User: The target is a DUF1905 domain-containing protein from Actinomycetota.

Target sequence: MQIEFAAPLWQWQVRTDSWWFVTVPPEHSDELADLPLPPRGFGSIRVRVTVGTTTWTTSVFPSDSNGGYVLPMKKKVREAEKLVPEKPVQVTLETIDV

Starting nanobody, numbered sequentially: QVQLQESGGGLVQPGGSLRLSCAASGFTFSKWRMYWVRQAPEKGLEWVSTISRKSKYIYYKDSVKGRFTVSRDNAKNTLYLQMNSLKPEDAAQYYCARGASPIRIKIYRGQGTQVTVSS

Computed backbone of the complex, before any changes:
Amino acid sequence: MQIEFAAPLWQWQVRTDSWWFVTVPPEHSDELADLPLPPRGFGSIRVRVTVGTTTWTTSVFPSDSNGGYVLPMKKKVREAEKLVPEKPVQVTLETIDV
Amino acid sequence: QVQLQESGGGLVQPGGSLRLSCAASGFTFSKWRMYWVRQAPEKGLEWVSTISRKSKYIYYKDSVKGRFTVSRDNAKNTLYLQMNSLKPEDAAQYYCARGASPIRIKIYRGQGTQVTVSS
Repeated sequence: MQIEFAAPLWQWQVRTDSWWFVTVPPEHSDELADLPLPPRGFGSIRVRVTVGTTTWTTSVFPSDSNGGYVLPMKKKVREAEKLVPEKPVQVTLETIDV
Repeated sequence: QVQLQESGGGLVQPGGSLRLSCAASGFTFSKWRMYWVRQAPEKGLEWVSTISRKSKYIYYKDSVKGRFTVSRDNAKNTLYLQMNSLKPEDAAQYYCARGASPIRIKIYRGQGTQVTVSS
């Protein structure tokens, strides 16, 4: 399954830890949540992600906010693609092993 | 606050049946895949069953296929496990569980309900 969307880059910070995410839009999050996921994965999904010229593999995770999915955006990717906080990021996701 | 409460355990003879329930609150139950896991004395947690948000995808551990049926009622925020043809090896504390968050990777579960199978 492949999805394309634009979403803002946002920061989550707790104590000394800081992560950056994009949120998968609700219609796509519902599609992801309804896939025949591995029985014991507790809802996470392996994905191949493309942003600009960068492609990598990671996982998207269900979020506590109404079960929508979030994509971690690693520092290496943010720097390579010169991503600006809270500006739309063009994302292509392809599910792996589903 | 996520809360899960299991009930319906008890003592049965081999071949008997039990129906477990799990009442959920503190989250939007209908948006989450749900799980049954169990733990016998001196053993780790063992996965038993998984059910998707709309019951379209249902999975069982091989040793319980054909004997156990998982179901959910999203209007009542309740998860069920019908256990038939119970065997002594099914005796365990049974828990329902909800999936993890990427920021706090943990499995939410209740206090469990005890299933005992003996002659």

All structures and binding outcomes here are computational estimates, and none has been measured.

What does I103->P do in the binder's CDR3?

Expert: I103 rests against target W12 and F21. Proline is predicted to boost binding greatly and is carried forward. It touches target W12 and W19, while binder P102 trades target V70 for W19. Its rigid ring may shape the loop to fit this aromatic patch.

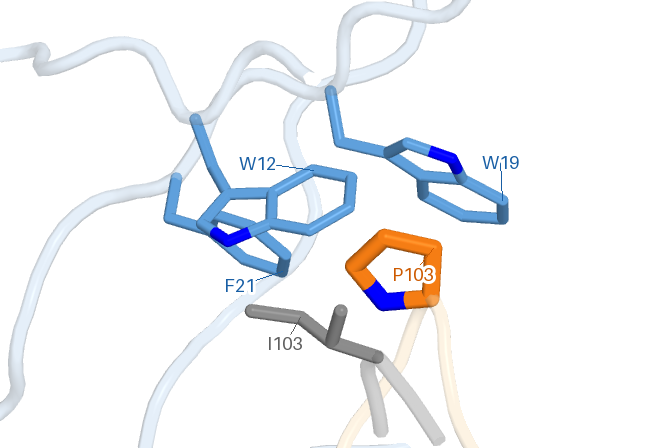
I103->P, with the old side chain gray, the new one orange, and target W12, W19 and F21 blue. Here and below, any dashes link polar atoms that lie close in one sampled model; the description keeps to bonds found in a majority of the models.

User: What about adding G99->A in the same loop?

Expert: G99 only grazes target F42. The change is expected to help and joins the best design so far. Alanine sits against F42, and binder S101 gains hydrogen bonds to target D64. The methyl group probably fills a small gap and steadies the loop.

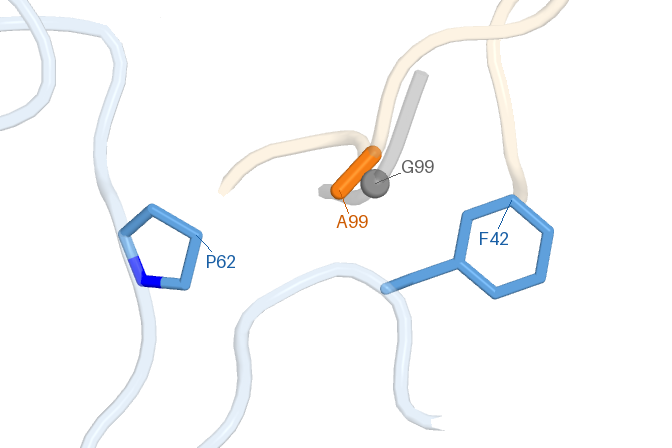
G99->A beside target F42 and P62.

User: And R33->V in CDR1?

Expert: Binder R33 lies against target L37 and hydrogen-bonds to the backbone of target L35. Valine is computed to be highly unfavorable, so arginine stays. No reliable pose emerges, but valine may be too short to reach this target loop.

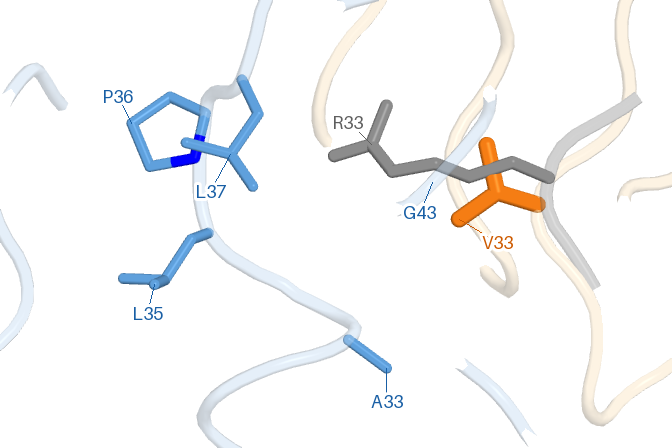
R33->V with target A33, L35, P36, L37 and G43.

User: How does P103->L fare?

Expert: In the best design so far, P103 touches target W12, W19 and F21. Leucine is expected to reduce affinity and is dropped. It merely brushes target F61, and binder P102 shifts from target F61 and V70 to W12. The larger, flexible side chain seems to unseat the loop tip.

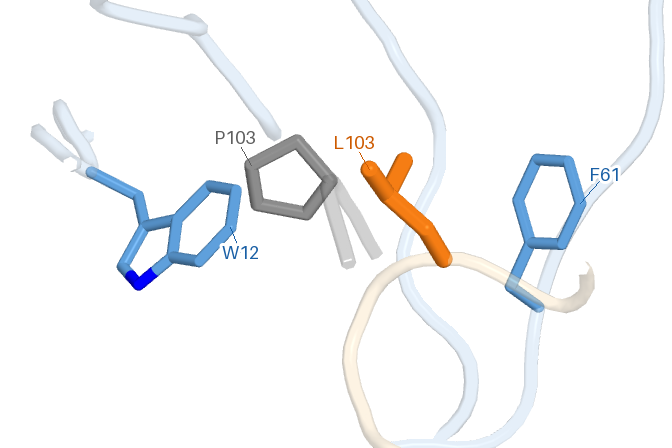
P103->L near target W12 and F61, with the old binder laid onto the new pose.

User: What happens with A97->F, at the base of CDR3?

Expert: A97 scarcely reaches target F42. Phenylalanine is predicted to destabilize the complex, so alanine remains. The ring finds no lasting target contact, and binder S101 loses its contacts with target S63 and the D64 backbone. The bulk may displace the loop while adding nothing itself.

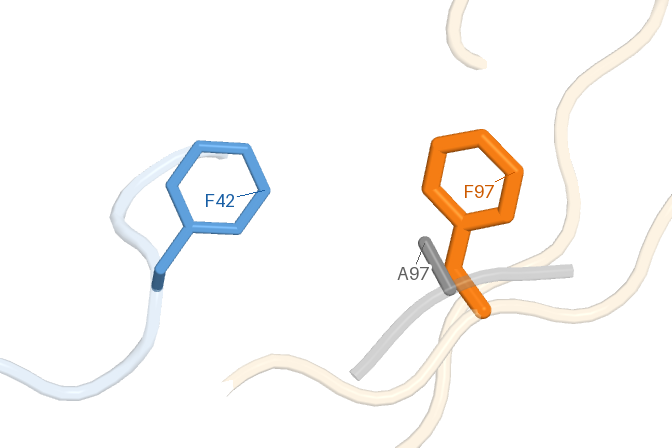
A97->F near target F42.

User: What about W32->D in CDR1?

Expert: W32 lies across target P62, S63 and G67. Aspartate is expected to hurt badly and is set aside. It hydrogen-bonds to the G67 backbone, while binder T50 loses its hold on target P39. A small, charged group probably cannot replace the broad face of tryptophan.

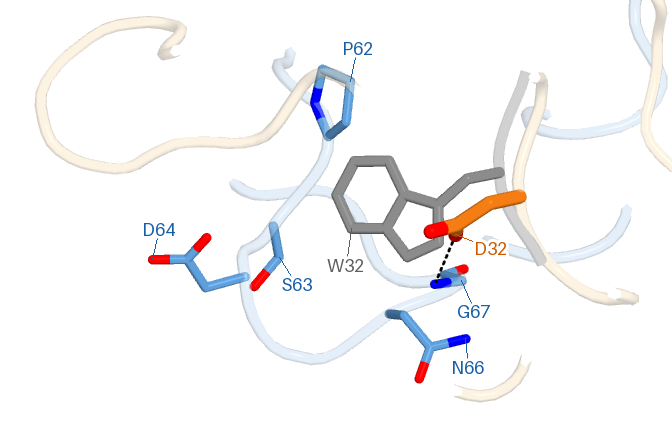
W32->D with target P62, S63, D64, N66 and G67.

User: And the opposite charge, W32->K?

Expert: The comparison is again with tryptophan on target P62, S63 and G67. Lysine is predicted to diminish binding sharply, and W32 stays. Its only contact is a hydrogen bond to the S63 backbone. With both charges faring poorly, the lost aromatic surface is the likely cause.

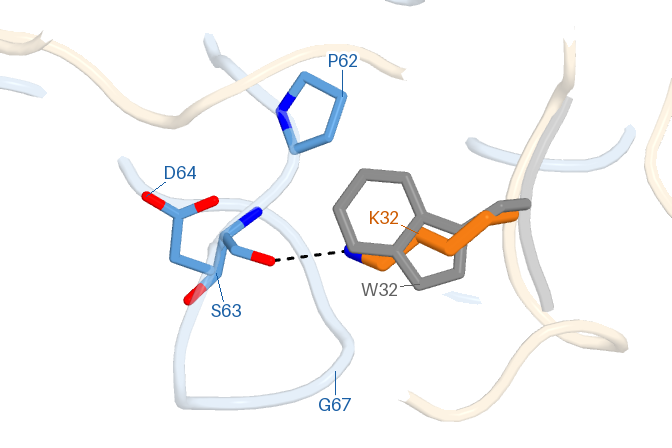
W32->K with target P62, S63, D64 and G67.

User: What does R33->W do?

Expert: Arginine contacts target L37 and the L35 backbone. Tryptophan is expected to enhance affinity, so it is kept alongside P103 and A99. It preserves the L37 contact and hydrogen-bonds to the backbone of target A33. The indole plausibly suits this spot by offering both a wide nonpolar face and an NH donor.

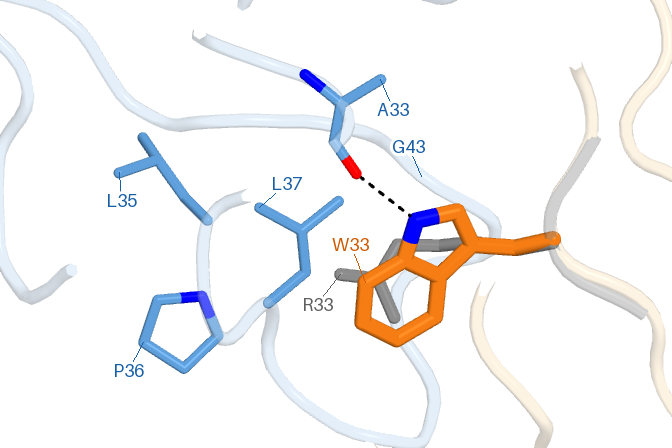
R33->W with target A33, L35, P36, L37 and G43.

User: How does W33->Y compare?

Expert: Binder W33 meets target L37 and the backbone of target A33. Tyrosine is computed to be unfavorable, leaving tryptophan in place. It still touches L37 but bonds to the target backbone at L35 and L37, while binder Y59 loses its own bond to L37. The two tyrosines may compete for that backbone.

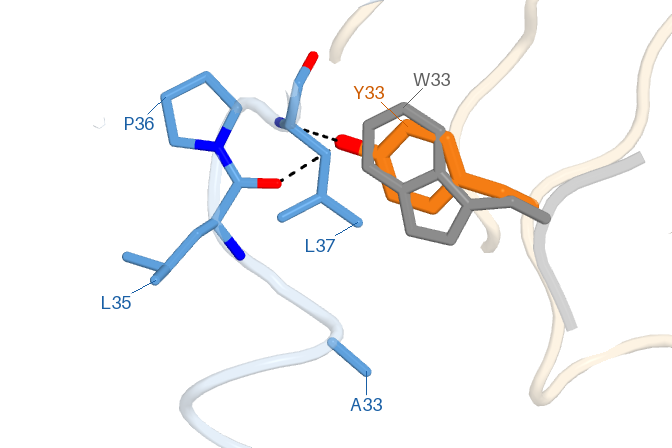
W33->Y beside target A33, L35, P36 and L37.

User: What about Y57->K in CDR2?

Expert: Y57 leans on target L35 and P36. This variant is predicted to destabilize the complex severely and is discarded. Its pose is too uncertain to assign contacts, though a flat ring presumably suits those nonpolar residues better than a charged chain.

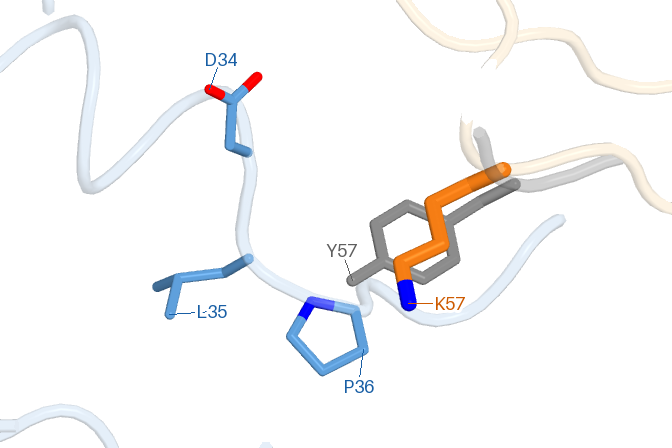
Y57->K near target D34, L35 and P36.

User: And A99->V in CDR3?

Expert: A99 sits against target F42. Valine is expected to reduce affinity greatly, so alanine is retained. Valine still touches F42, but binder S101 loses its hydrogen bonds to target D64, and binder P103 leaves target F21. There appears to be room for a methyl group but not for a branched side chain.

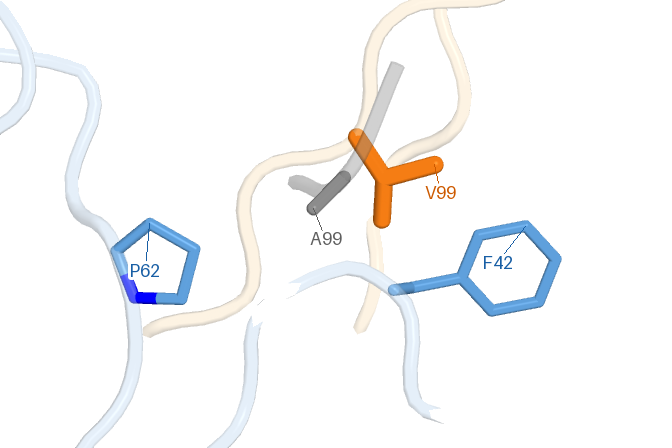
A99->V beside target F42 and P62.

User: What does R53->K do in CDR2?

Expert: R53 forms salt bridges with D30 and D34 on a target helix and also touches its A33. Although it keeps the charge, lysine is computed to be strongly unfavorable and is not kept. There is no dependable pose to inspect. Bridging both aspartates may require arginine's longer reach and forked tip.

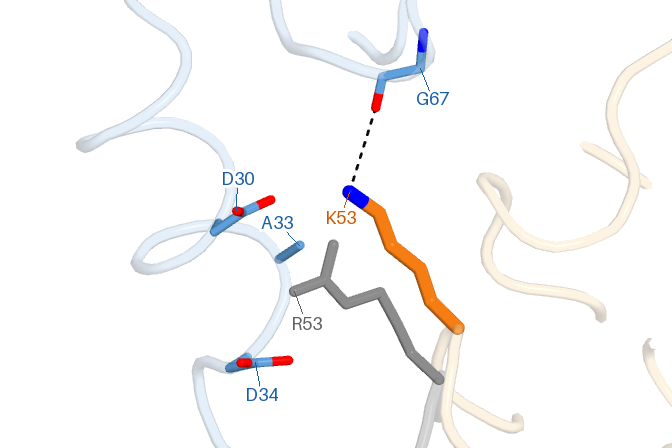
R53->K with target D30, A33, D34 and G67.

User: How about W32->Y?

Expert: W32 still covers target P62, S63 and G67. Tyrosine is expected to hurt, so tryptophan stays. The new ring keeps those contacts, reaches target S65 and adds hydrogen bonds along that loop's backbone. However, binder Y59 and S101 lose their bonds to target L37 and D64, respectively, which may outweigh the local gains.

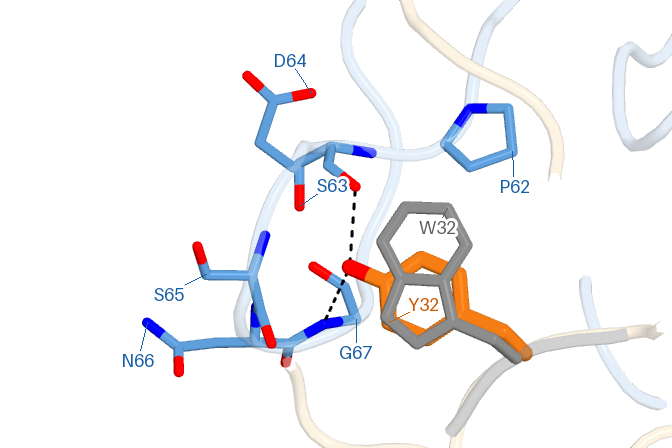
W32->Y along target P62 through G67.

User: And R53->H?

Expert: Arginine pairs with target D30 and D34 and touches target A33. Histidine is predicted to diminish binding substantially, and R53 remains. It keeps only the A33 contact, probably being too short and too weakly charged to bridge the aspartates. A new salt bridge from binder K56 to target D34 apparently does not compensate.

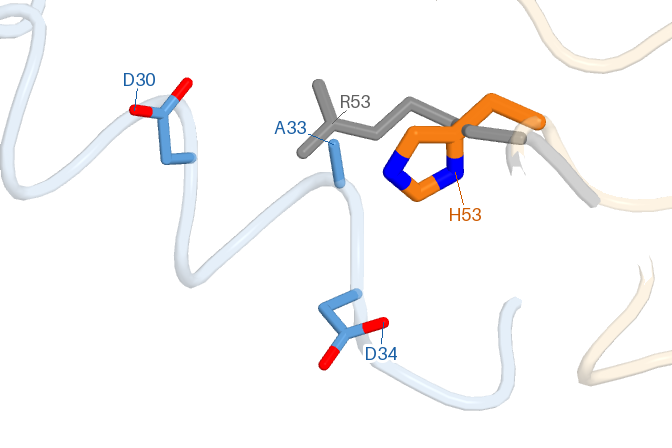
R53->H beside target D30, A33 and D34.

User: What happens with T50->W in CDR2?

Expert: T50 nestles against target P39 and hydrogen-bonds to its backbone. Tryptophan is computed to be very unfavorable, so threonine stays. The variant cannot be placed on the target with confidence, but so large a ring may crowd the loop around P39.

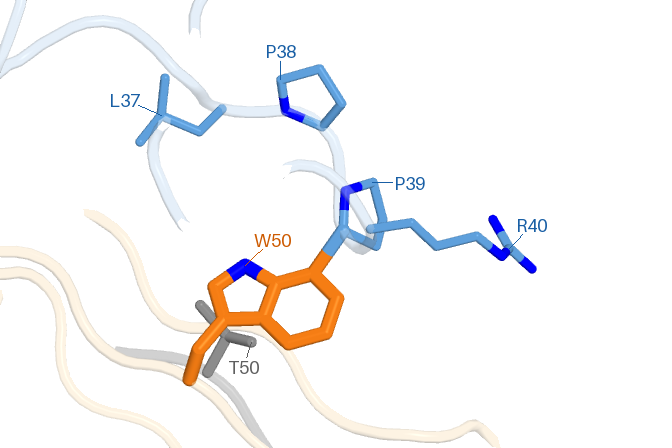
T50->W with target L37, P38, P39 and R40.

User: What about P103->T?

Expert: Proline contacts target W12, W19 and F21. The change is expected to reduce affinity and is left out. Threonine touches the same residues, so its own contacts do not explain the result. Binder S101 loses its hydrogen bonds to target D64, which fits the idea that proline holds the loop in shape.

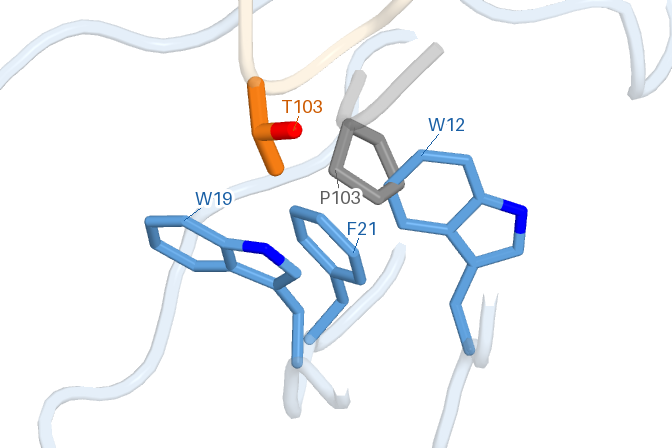
P103->T beside target W12, W19 and F21.

User: And T50->R?

Expert: Threonine touches target P39 and bonds to its backbone. Arginine is predicted to destabilize the complex markedly and is not adopted. It still touches P39 but bonds to the target backbone at L37 and P38. Binder framework residue W47 loses target P39 and R40, and binder Y59 loses its bond to L37. As with tryptophan, size is the likely problem.

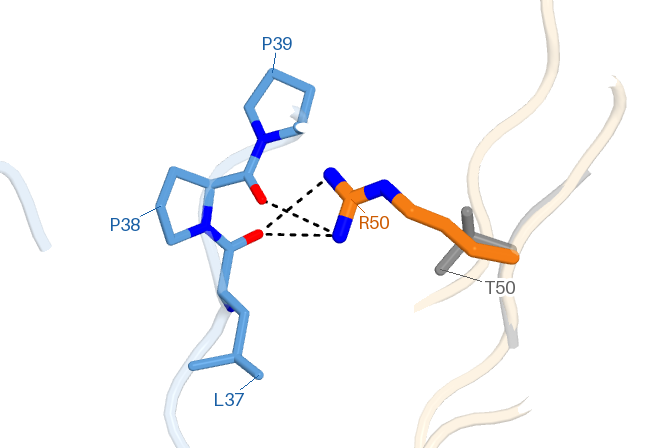
T50->R with target L37, P38 and P39.

User: Which design ranks best overall, and what does this target want from a binder?

Expert: The best is R33->W/G99->A/I103->P, which is expected to enhance affinity greatly over the start and has a confidently predicted interface.

Its sequence: QVQLQESGGGLVQPGGSLRLSCAASGFTFSKWWMYWVRQAPEKGLEWVSTISRKSKYIYYKDSVKGRFTVSRDNAKNTLYLQMNSLKPEDAAQYYCARAASPPRIKIYRGQGTQVTVSS

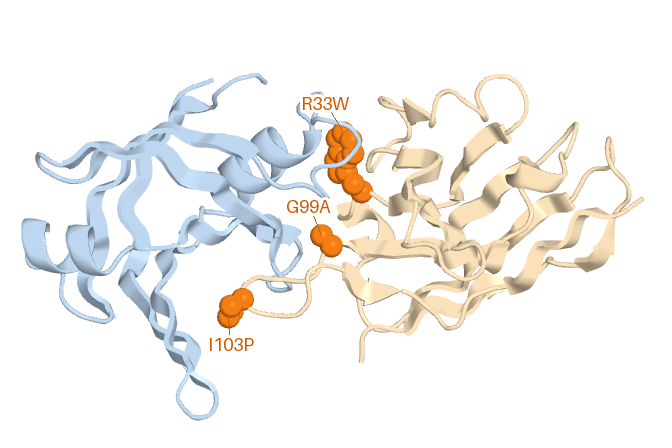
The whole final complex, with the target pale blue, the binder pale orange and the side chains of R33->W/G99->A/I103->P as orange spheres.

The predictions favor large aromatic side chains along the target's loops: binder W32 over target P62, S63 and G67, binder W33 against target L37, and binder Y57 on target L35 and P36. At the acidic helix, they favor arginine at binder position 53, bridging target D30 and D34.

Elsewhere they favor compact residues: binder T50 against target P39, binder A99 against target F42, and binder P103 on the aromatic patch of target W12, W19 and F21. Binder Y59 and S101 are never varied, but their hydrogen bonds to target L37 and D64 look worth preserving, since several lower-ranked variants lose them.

In the binder, the predictions argue against charged replacements at 32 or 57, valine at 33, lysine or histidine at 53, extra bulk at 50, 97 or 99, and giving up proline at 103. Added hydrogen bonds alone do not ensure better predicted binding, as tyrosine at 32 and 33 shows, so each change should also be judged by what its neighbors lose.